Mutations in a minibinder against the Metamycoplasma F0F1 ATP synthase epsilon subunit

Target, subunit epsilon: MAKLFNITINTPDGLYLDEDIQIATFKTSQGYKGIMANATEFTAAIIPSKLILKYGDNTEKIYYVGTGIIHFKDNYMSIIINEISLTPLQKIKFEENEEAKKYSIIEQFSIKRNLIK

Starting binder: DEEIEEFIKKLNVKEVLGIYSVEVLVEDKEEIKPVLINFAKPVAKKQAEKYKKEKKFPEIYVYILEEEDDDDKDKITLTAIIVAKDEDEDEDN

In silico complex, binder last:
């Protein structure tokens, strides 16, 4: 019996996919990783590669992805990714000339309070 | 998340356009934070384009918050908050 976990994938256009799967295989800077249900929590950056989803009936789908972040906790996998397609991405590279100047006020705050002890 | 809600309230924003949070190990922060920022930028751009269709030009800000957990100091939460603030043009005057 295959144990399943939920995966969601969000792109800048919104929610792309929300499904229950058996195994997710993806590439990080440290190589490919395969994640099954009940894996321990992690967060990693995804680099351009294939994202392979294996379903409970053992069918597989292959997605071609750009860069993003994957988080897994408590059998919930959340991916935010800049580009995803069922066909190979000829130019997976994120466009660096997107002007951050209109969005240039990137303020970084450290919130160190734990008011509820 | 009370800290994020309190932070957003202080901003006095027109609209919250997106909130994206990830928990990371502190040692991975410098790898993950740029990726989160690079995801938030196109989200902000698409929202700016939606406003432009309505002939509106709010200022759109991306805030990156780091939240520490006193109970688990090996982890932090990185949050990208995308907001629209009132337009500087004073169109309603």
């Amino acid at each position: 019996m295959a144990k399943l976990f939920n995966i969601t994938i969000n792109t800048p256009d919104g929610l792309y996919l929300d499904e229950d799967i058996q195994i997710a295989t993806f590439k990080t800077s440290q190589g490919y990783k395969g994640i099954m249900a009940n894996a321990t929590e992690f967060t990693a950056a995804i680099i351009p590669s294939k994202l392979i989803l294996k379903y409970g009936d053992n069918t597989e789908k292959i997605y071609y992805v750009g860069t993003g972040i994957i988080h897994f906790k408590d059998n919930y996998m959340s991916i935010i990714i800049n580009e995803i397609s069922l066909t190979p991405l000829q130019k997976i590279k994120f466009e660096e000339n997107e002007e951050a100047k209109k969005y240039s006020i990137i303020e970084q705050f450290s919130i160190k309070r734990n008011l509820i002890k | 998340d009370e800290e994020i809600e309190e932070f957003i309230k202080k901003l006095n924003v027109k609209e919250v356009l997106g909130i994206y949070s990830v928990e990371v190990l502190v040692e991975d922060k410098e790898e993950i934070k740029p990726v989160l920022i690079n995801f938030a930028k196109p989200v902000a751009k698409k929202q700016a384009e939606k406003y432009k269709k309505e002939k509106k030009f709010p200022e759109i800000y991306v805030y990156i918050l780091e939240e520490e957990d006193d109970d688990d100091k090996d982890k932090i939460t990185l949050t990208a908050i995308i907001v629209a603030k009132d337009e500087d043009e004073d169109e309603d005057n």

All structures and binding outcomes here are predictions from modelled interfaces, and none was measured.

1. Mutant V24L changed a residue in the binder's first strand that rested against target T43. Predicted binding went up sharply, and this became the baseline. Leucine still lay against T43, so the contacts alone did not explain the gain. Its longer side chain, branching farther from the backbone, may have fitted the space better.

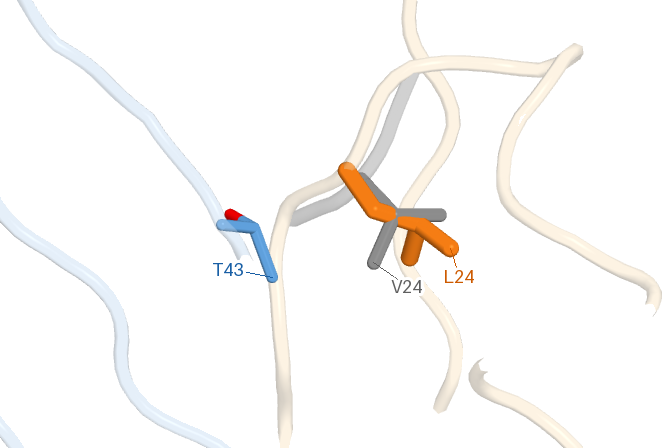
V24L beside target T43, with the old binder overlaid on the new pose, the old side chain gray, the new one orange and the target blue. Only one of the repeated predictions is pictured each time, with dashes for its possible hydrogen bonds; only those that persist from model to model count as bonds in the text.

2. This mutant combined K41R and V62I. Binder K41, in the second helix, had no stable partner, while V62, in the second strand, grazed target Q108 and F109. With both in the sequence, computed affinity was higher, and both were kept. R41 formed a salt bridge with target E107, and I62 packed against target I105 and made backbone hydrogen bonds with I106 and Q108. Arginine's reach and closer strand pairing were both plausible causes, but neither mutation was tried alone.

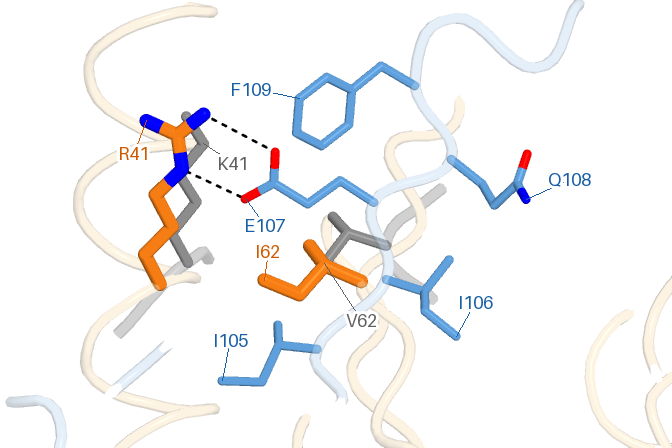
V62I and K41R with target I105 through F109.

3. I37W replaced a second-helix residue that leaned on target F109. The mutant was predicted to come out behind the baseline and was dropped. Tryptophan lay against target E107 and Q108 instead, and binder I64 lost its packing on target F109 and its backbone hydrogen bonds to Q108 and S110. The large ring probably disturbed the neighboring strand pairing.

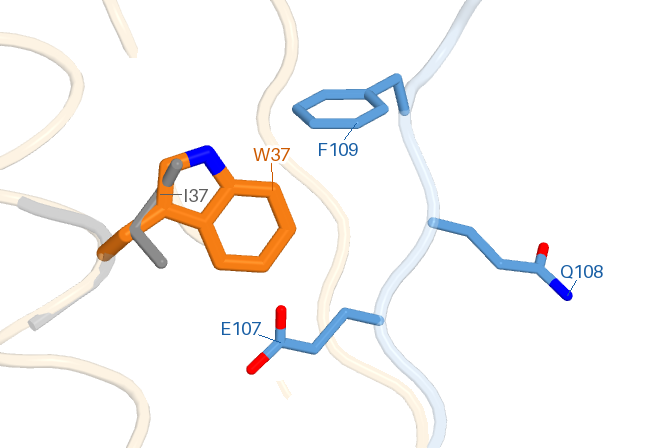
I37W with target E107, Q108 and F109.

4. L24I swapped the binder leucine resting on target T43 for its isomer. For predicted binding, this was very harmful, and leucine stayed. Isoleucine still touched T43, but binder E23 lost its backbone hydrogen bond to that residue, and other contacts shifted. Valine and isoleucine both branch at the beta carbon and both fared far worse than leucine, suggesting that shape mattered here more than size.

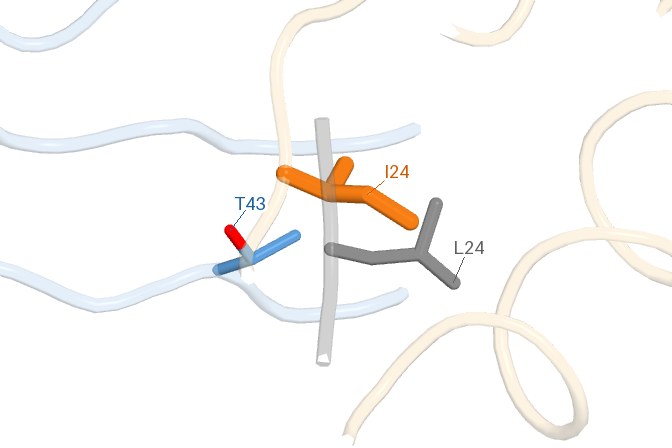
L24I beside target T43.

5. I64T altered a second-strand residue that packed against target F109 and made backbone hydrogen bonds with Q108, S110 and I111. The computed call was that binding was far down, so the mutation was discarded. No reliable pose emerged. Threonine can make the same backbone bonds, so the likely problem was that its smaller, polar side chain lacked the hydrophobic packing that held the strands together.

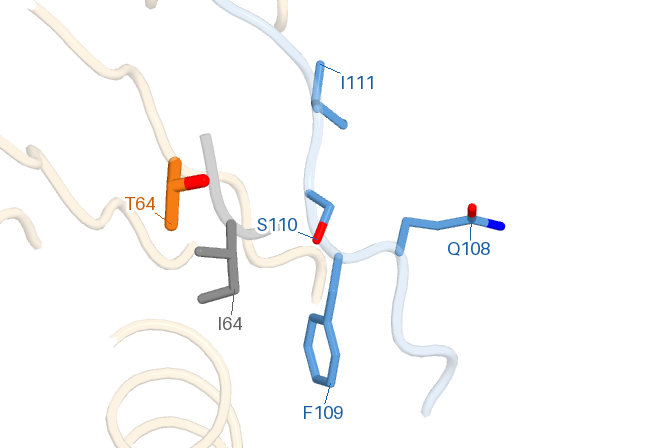
I64T with target Q108, F109, S110 and I111.

6. This mutant paired E3R with L36V. Binder E3, in the first helix, touched target I116, and L36, in the second, packed against target I69. Modelled binding went down steeply, and neither was kept. The complex could not be placed with confidence. Arginine may have been repelled by the target's basic C-terminal stretch, or valine, shorter and less suited to a helix, may have loosened the packing at I69. The two effects could not be separated.

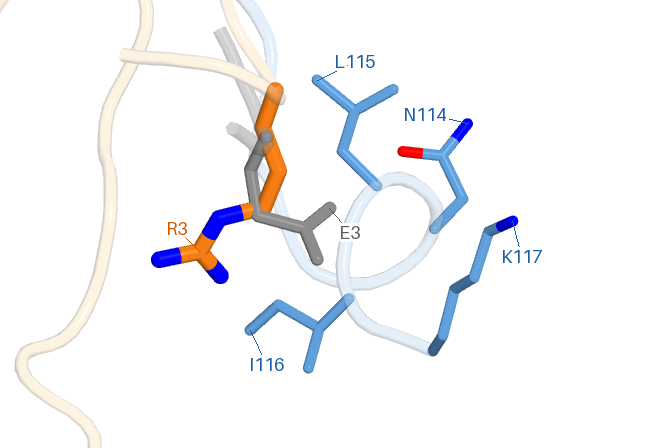
E3R with target N114, L115, I116 and K117.

7. E3F was combined with A48L, changing the binder's contact with target I116 and a second-helix alanine against target Y103. With these in place, predicted affinity was essentially unchanged, and the baseline stood. F3 lay against target R113 and I116, but L48 only brushed S104. Binder E49 and K52 also lost touch with target Y103. A gain at one site may have offset a loss at the other, or neither mattered much.

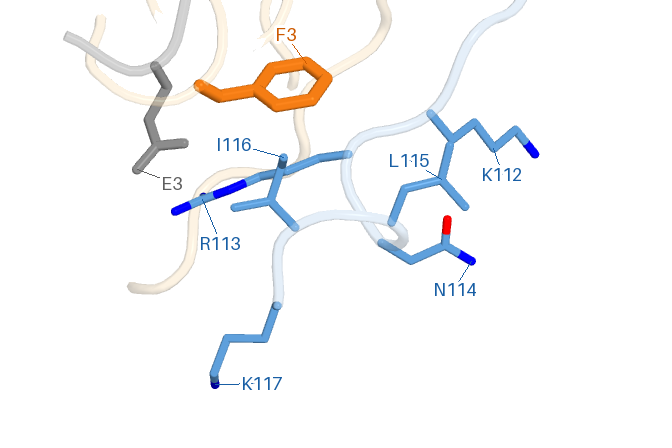
E3F with target K112 through K117.

8. P42R and E49K both changed the binder's second helix, where P42 touched target P12 and E49 touched target Y103. The mutant was predicted to come out ahead and became the baseline. R42 kept the P12 contact, reached target N82 and formed a salt bridge with E83, while K49 stayed on Y103. Binder N38 gained a hydrogen bond to target N82, and V35 reached target T67. Replacing a proline may have regularized the helix as well as extending its reach, though a contribution from E49K could not be excluded.

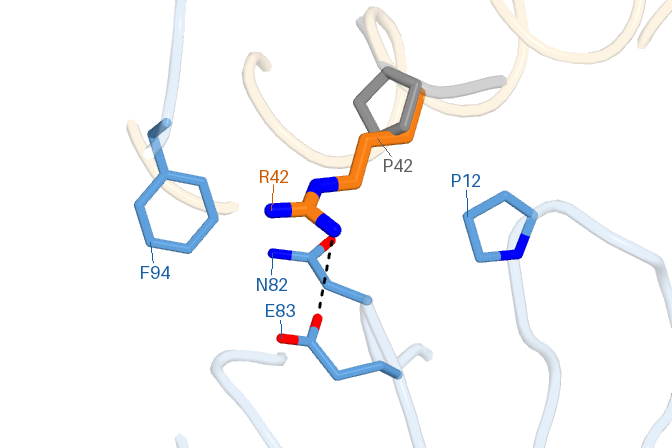
P42R with target P12, N82, E83 and F94.

9. This mutant carried F39I and Y61W. Binder F39, in the second helix, sat among target T11, P12, I80 and I81, and Y61, in the second strand, lay on target I106. For modelled binding, the pair was harmful and was dropped. I39 touched target I80, I81 and N82 but no longer T11 or P12. W61 added target Q108, while binder I62 lost target I105. Isoleucine probably could not span the patch as the ring had, although tryptophan may also have disturbed the strand.

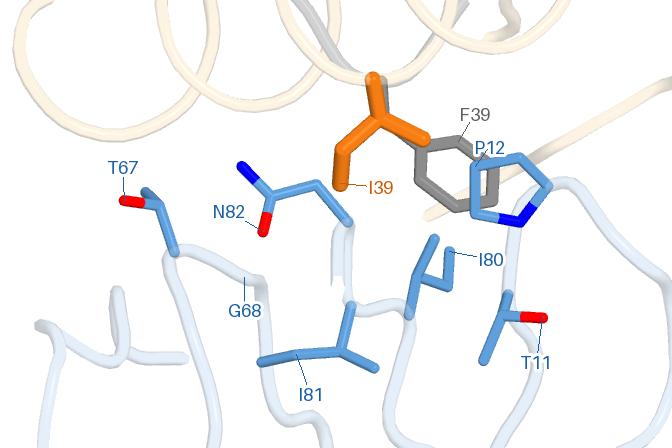
F39I with target T11, P12, T67, G68, I80, I81 and N82.

10. F57H changed a binder loop residue with no lasting target contact. The prediction was flat, and the baseline stayed. Histidine found no partner either, consistent with a position outside the interface. A new contact elsewhere, between binder L65 and target R113, brought no evident benefit.

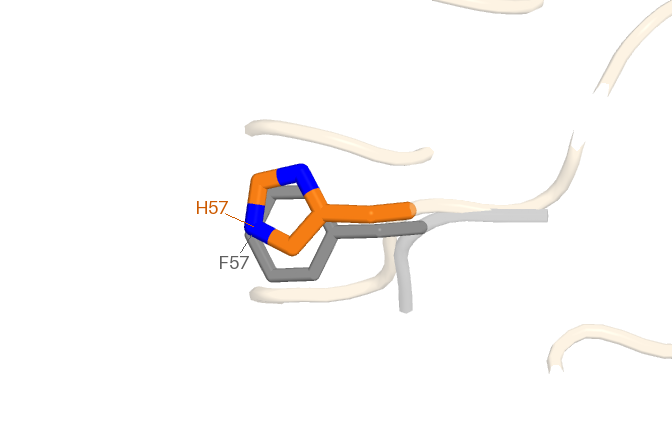
F57H, with no target residue near enough to draw.

11. F57H was tried again alongside V35I, at a second-helix position touching target T67, G68 and I69. Predicted binding stayed put, and neither was adopted. I35 kept those contacts and added target A45, while H57 remained away from the target. The site apparently had room for an extra carbon without needing it.

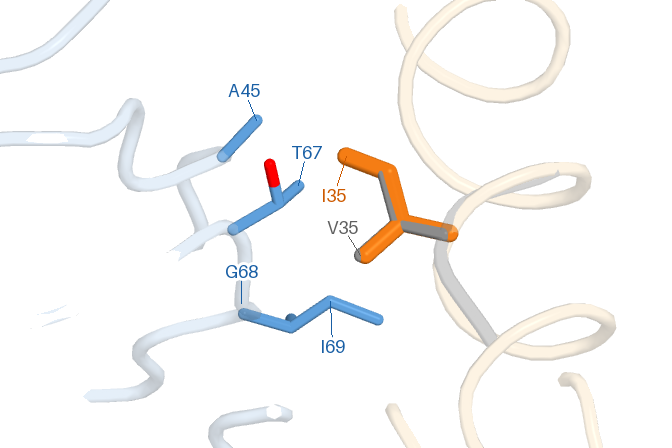
V35I with target A45, T67, G68 and I69.

12. This mutant combined N38D and E89D. Binder N38, in the second helix, hydrogen-bonded to target N82, while E89, in a loop, had no consistent partner. Expected affinity was about the same, so the baseline was retained. D38 made only marginal contact with N82, and D89 stayed uninvolved. The salt bridge from binder R42 to target E83 also disappeared, suggesting that this bridge alone did not account for the gain in mutant 8.

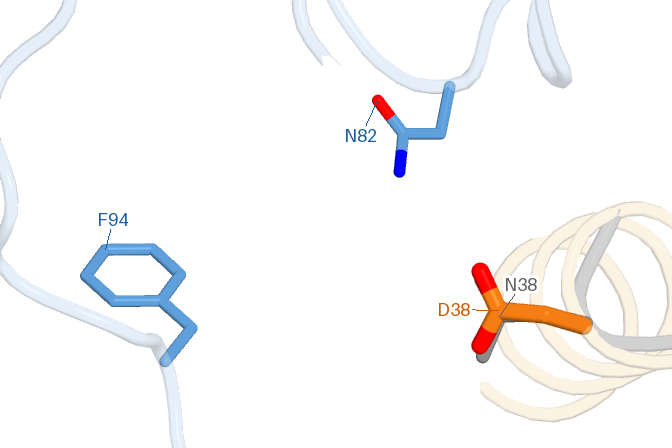
N38D with target N82 and F94.

13. I37A shortened the binder side chain leaning on target F109. The mutant was computed to come out level with the baseline and was not kept. Alanine still touched F109, although binder N38 lost its hydrogen bond to target N82. Set beside I37W, this suggested that the position tolerated losing bulk more readily than gaining it.

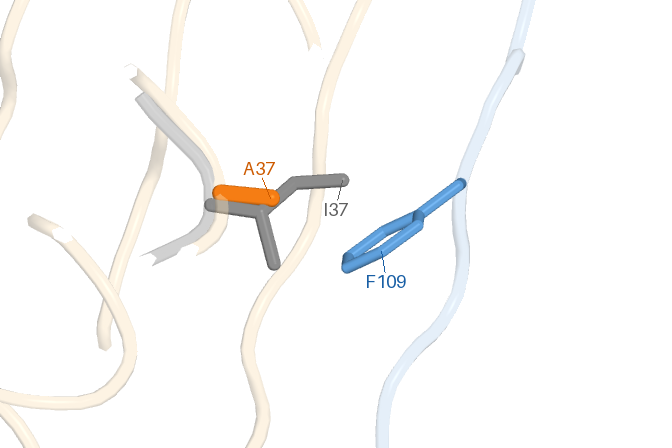
I37A beside target F109.

14. E59N removed a charge from a second-strand residue resting on target I106. For predicted binding, it was inconsequential, and glutamate stayed. Asparagine kept I106 and both touched and hydrogen-bonded to target S104, while binder K49 lost target Y103. A polar bond at the edge of the interface may have offered little over bonding to water.

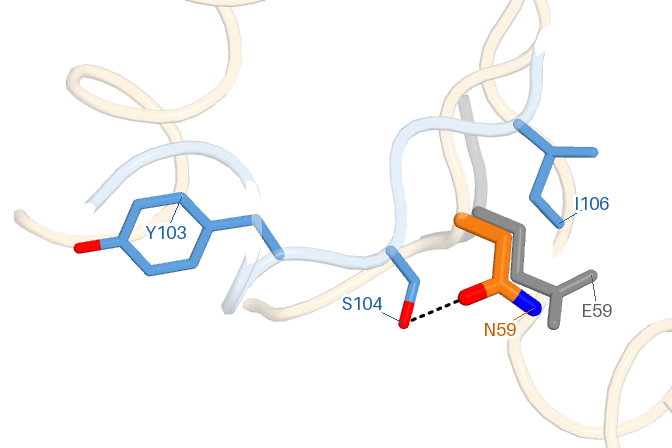
E59N with target Y103, S104 and I106.

15. V35I was tried alone, at the binder position facing target T67, G68 and I69. The modelled call was flat, and valine was retained. Isoleucine again added target A45. This agreed with mutant 11 and suggested that valine already supplied the useful packing.

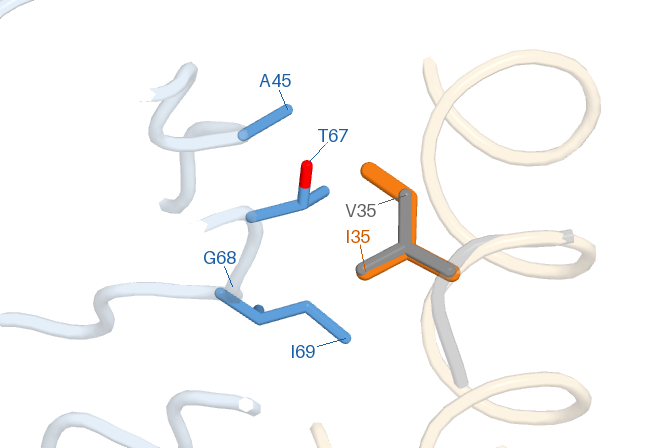
V35I alone, with target A45, T67, G68 and I69.

16. This mutant paired I37T with D74N. Binder I37 touched target F109, while D74, in a loop, made no regular contact. Predicted binding held steady, and neither was adopted. T37 stayed against F109, N74 found no partner, and binder N38 again lost its bond to target N82. Threonine was tolerated here but not at binder position 64, which also touched F109, so position 64 probably supplied the more important packing.

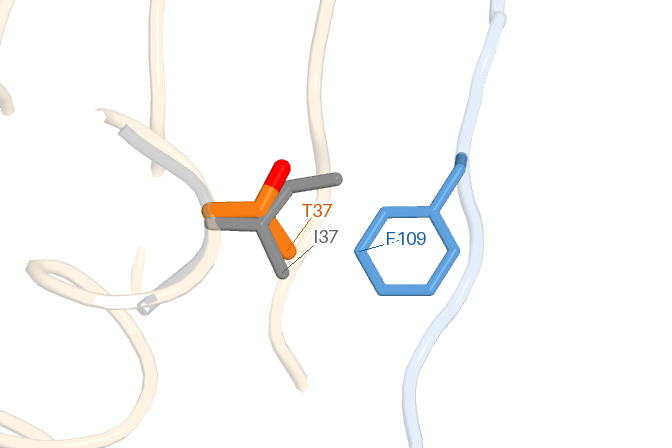
I37T beside target F109.

The best design was mutant 8, carrying V24L, K41R, P42R, E49K and V62I. It had a confidently modelled interface and was predicted to bind far better than the starting binder.

Final binder: DEEIEEFIKKLNVKEVLGIYSVELLVEDKEEIKPVLINFARRVAKKQAKKYKKEKKFPEIYIYILEEEDDDDKDKITLTAIIVAKDEDEDEDN

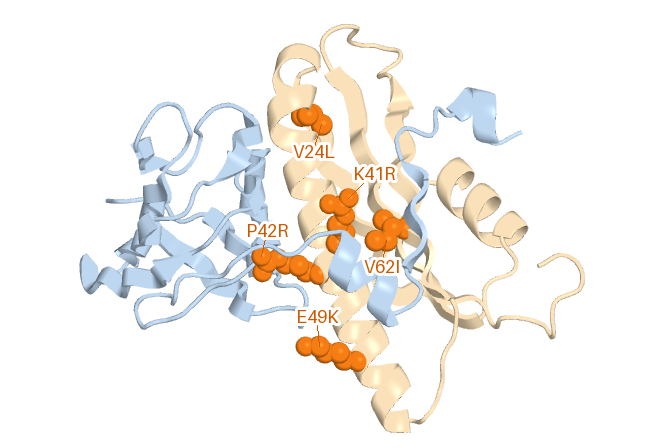
The whole final complex, with the target pale blue, the binder pale orange and side chains that differ from the start as orange spheres.

The predictions favored a binder that paired its second strand with target S104 through I111 and laid its second helix across the patch around target P12, I69 and I80. The clearest preferences were for leucine at binder position 24 against target T43, rather than a beta-branched residue, and isoleucine rather than threonine at 64 against target F109. Evidence from paired mutations also supported an aromatic ring at 39, leucine at 36, isoleucine at 62, lysine at 49, and arginines at 41 and 42 facing the target's acidic E107 and E83.

Binder position 37 accepted small side chains, but the predictions argued against tryptophan there and, less certainly, against arginine at 3. Valine and isoleucine served equally at 35. Extra contacts at the rim and changes in the binder's outlying loops brought no predicted gain.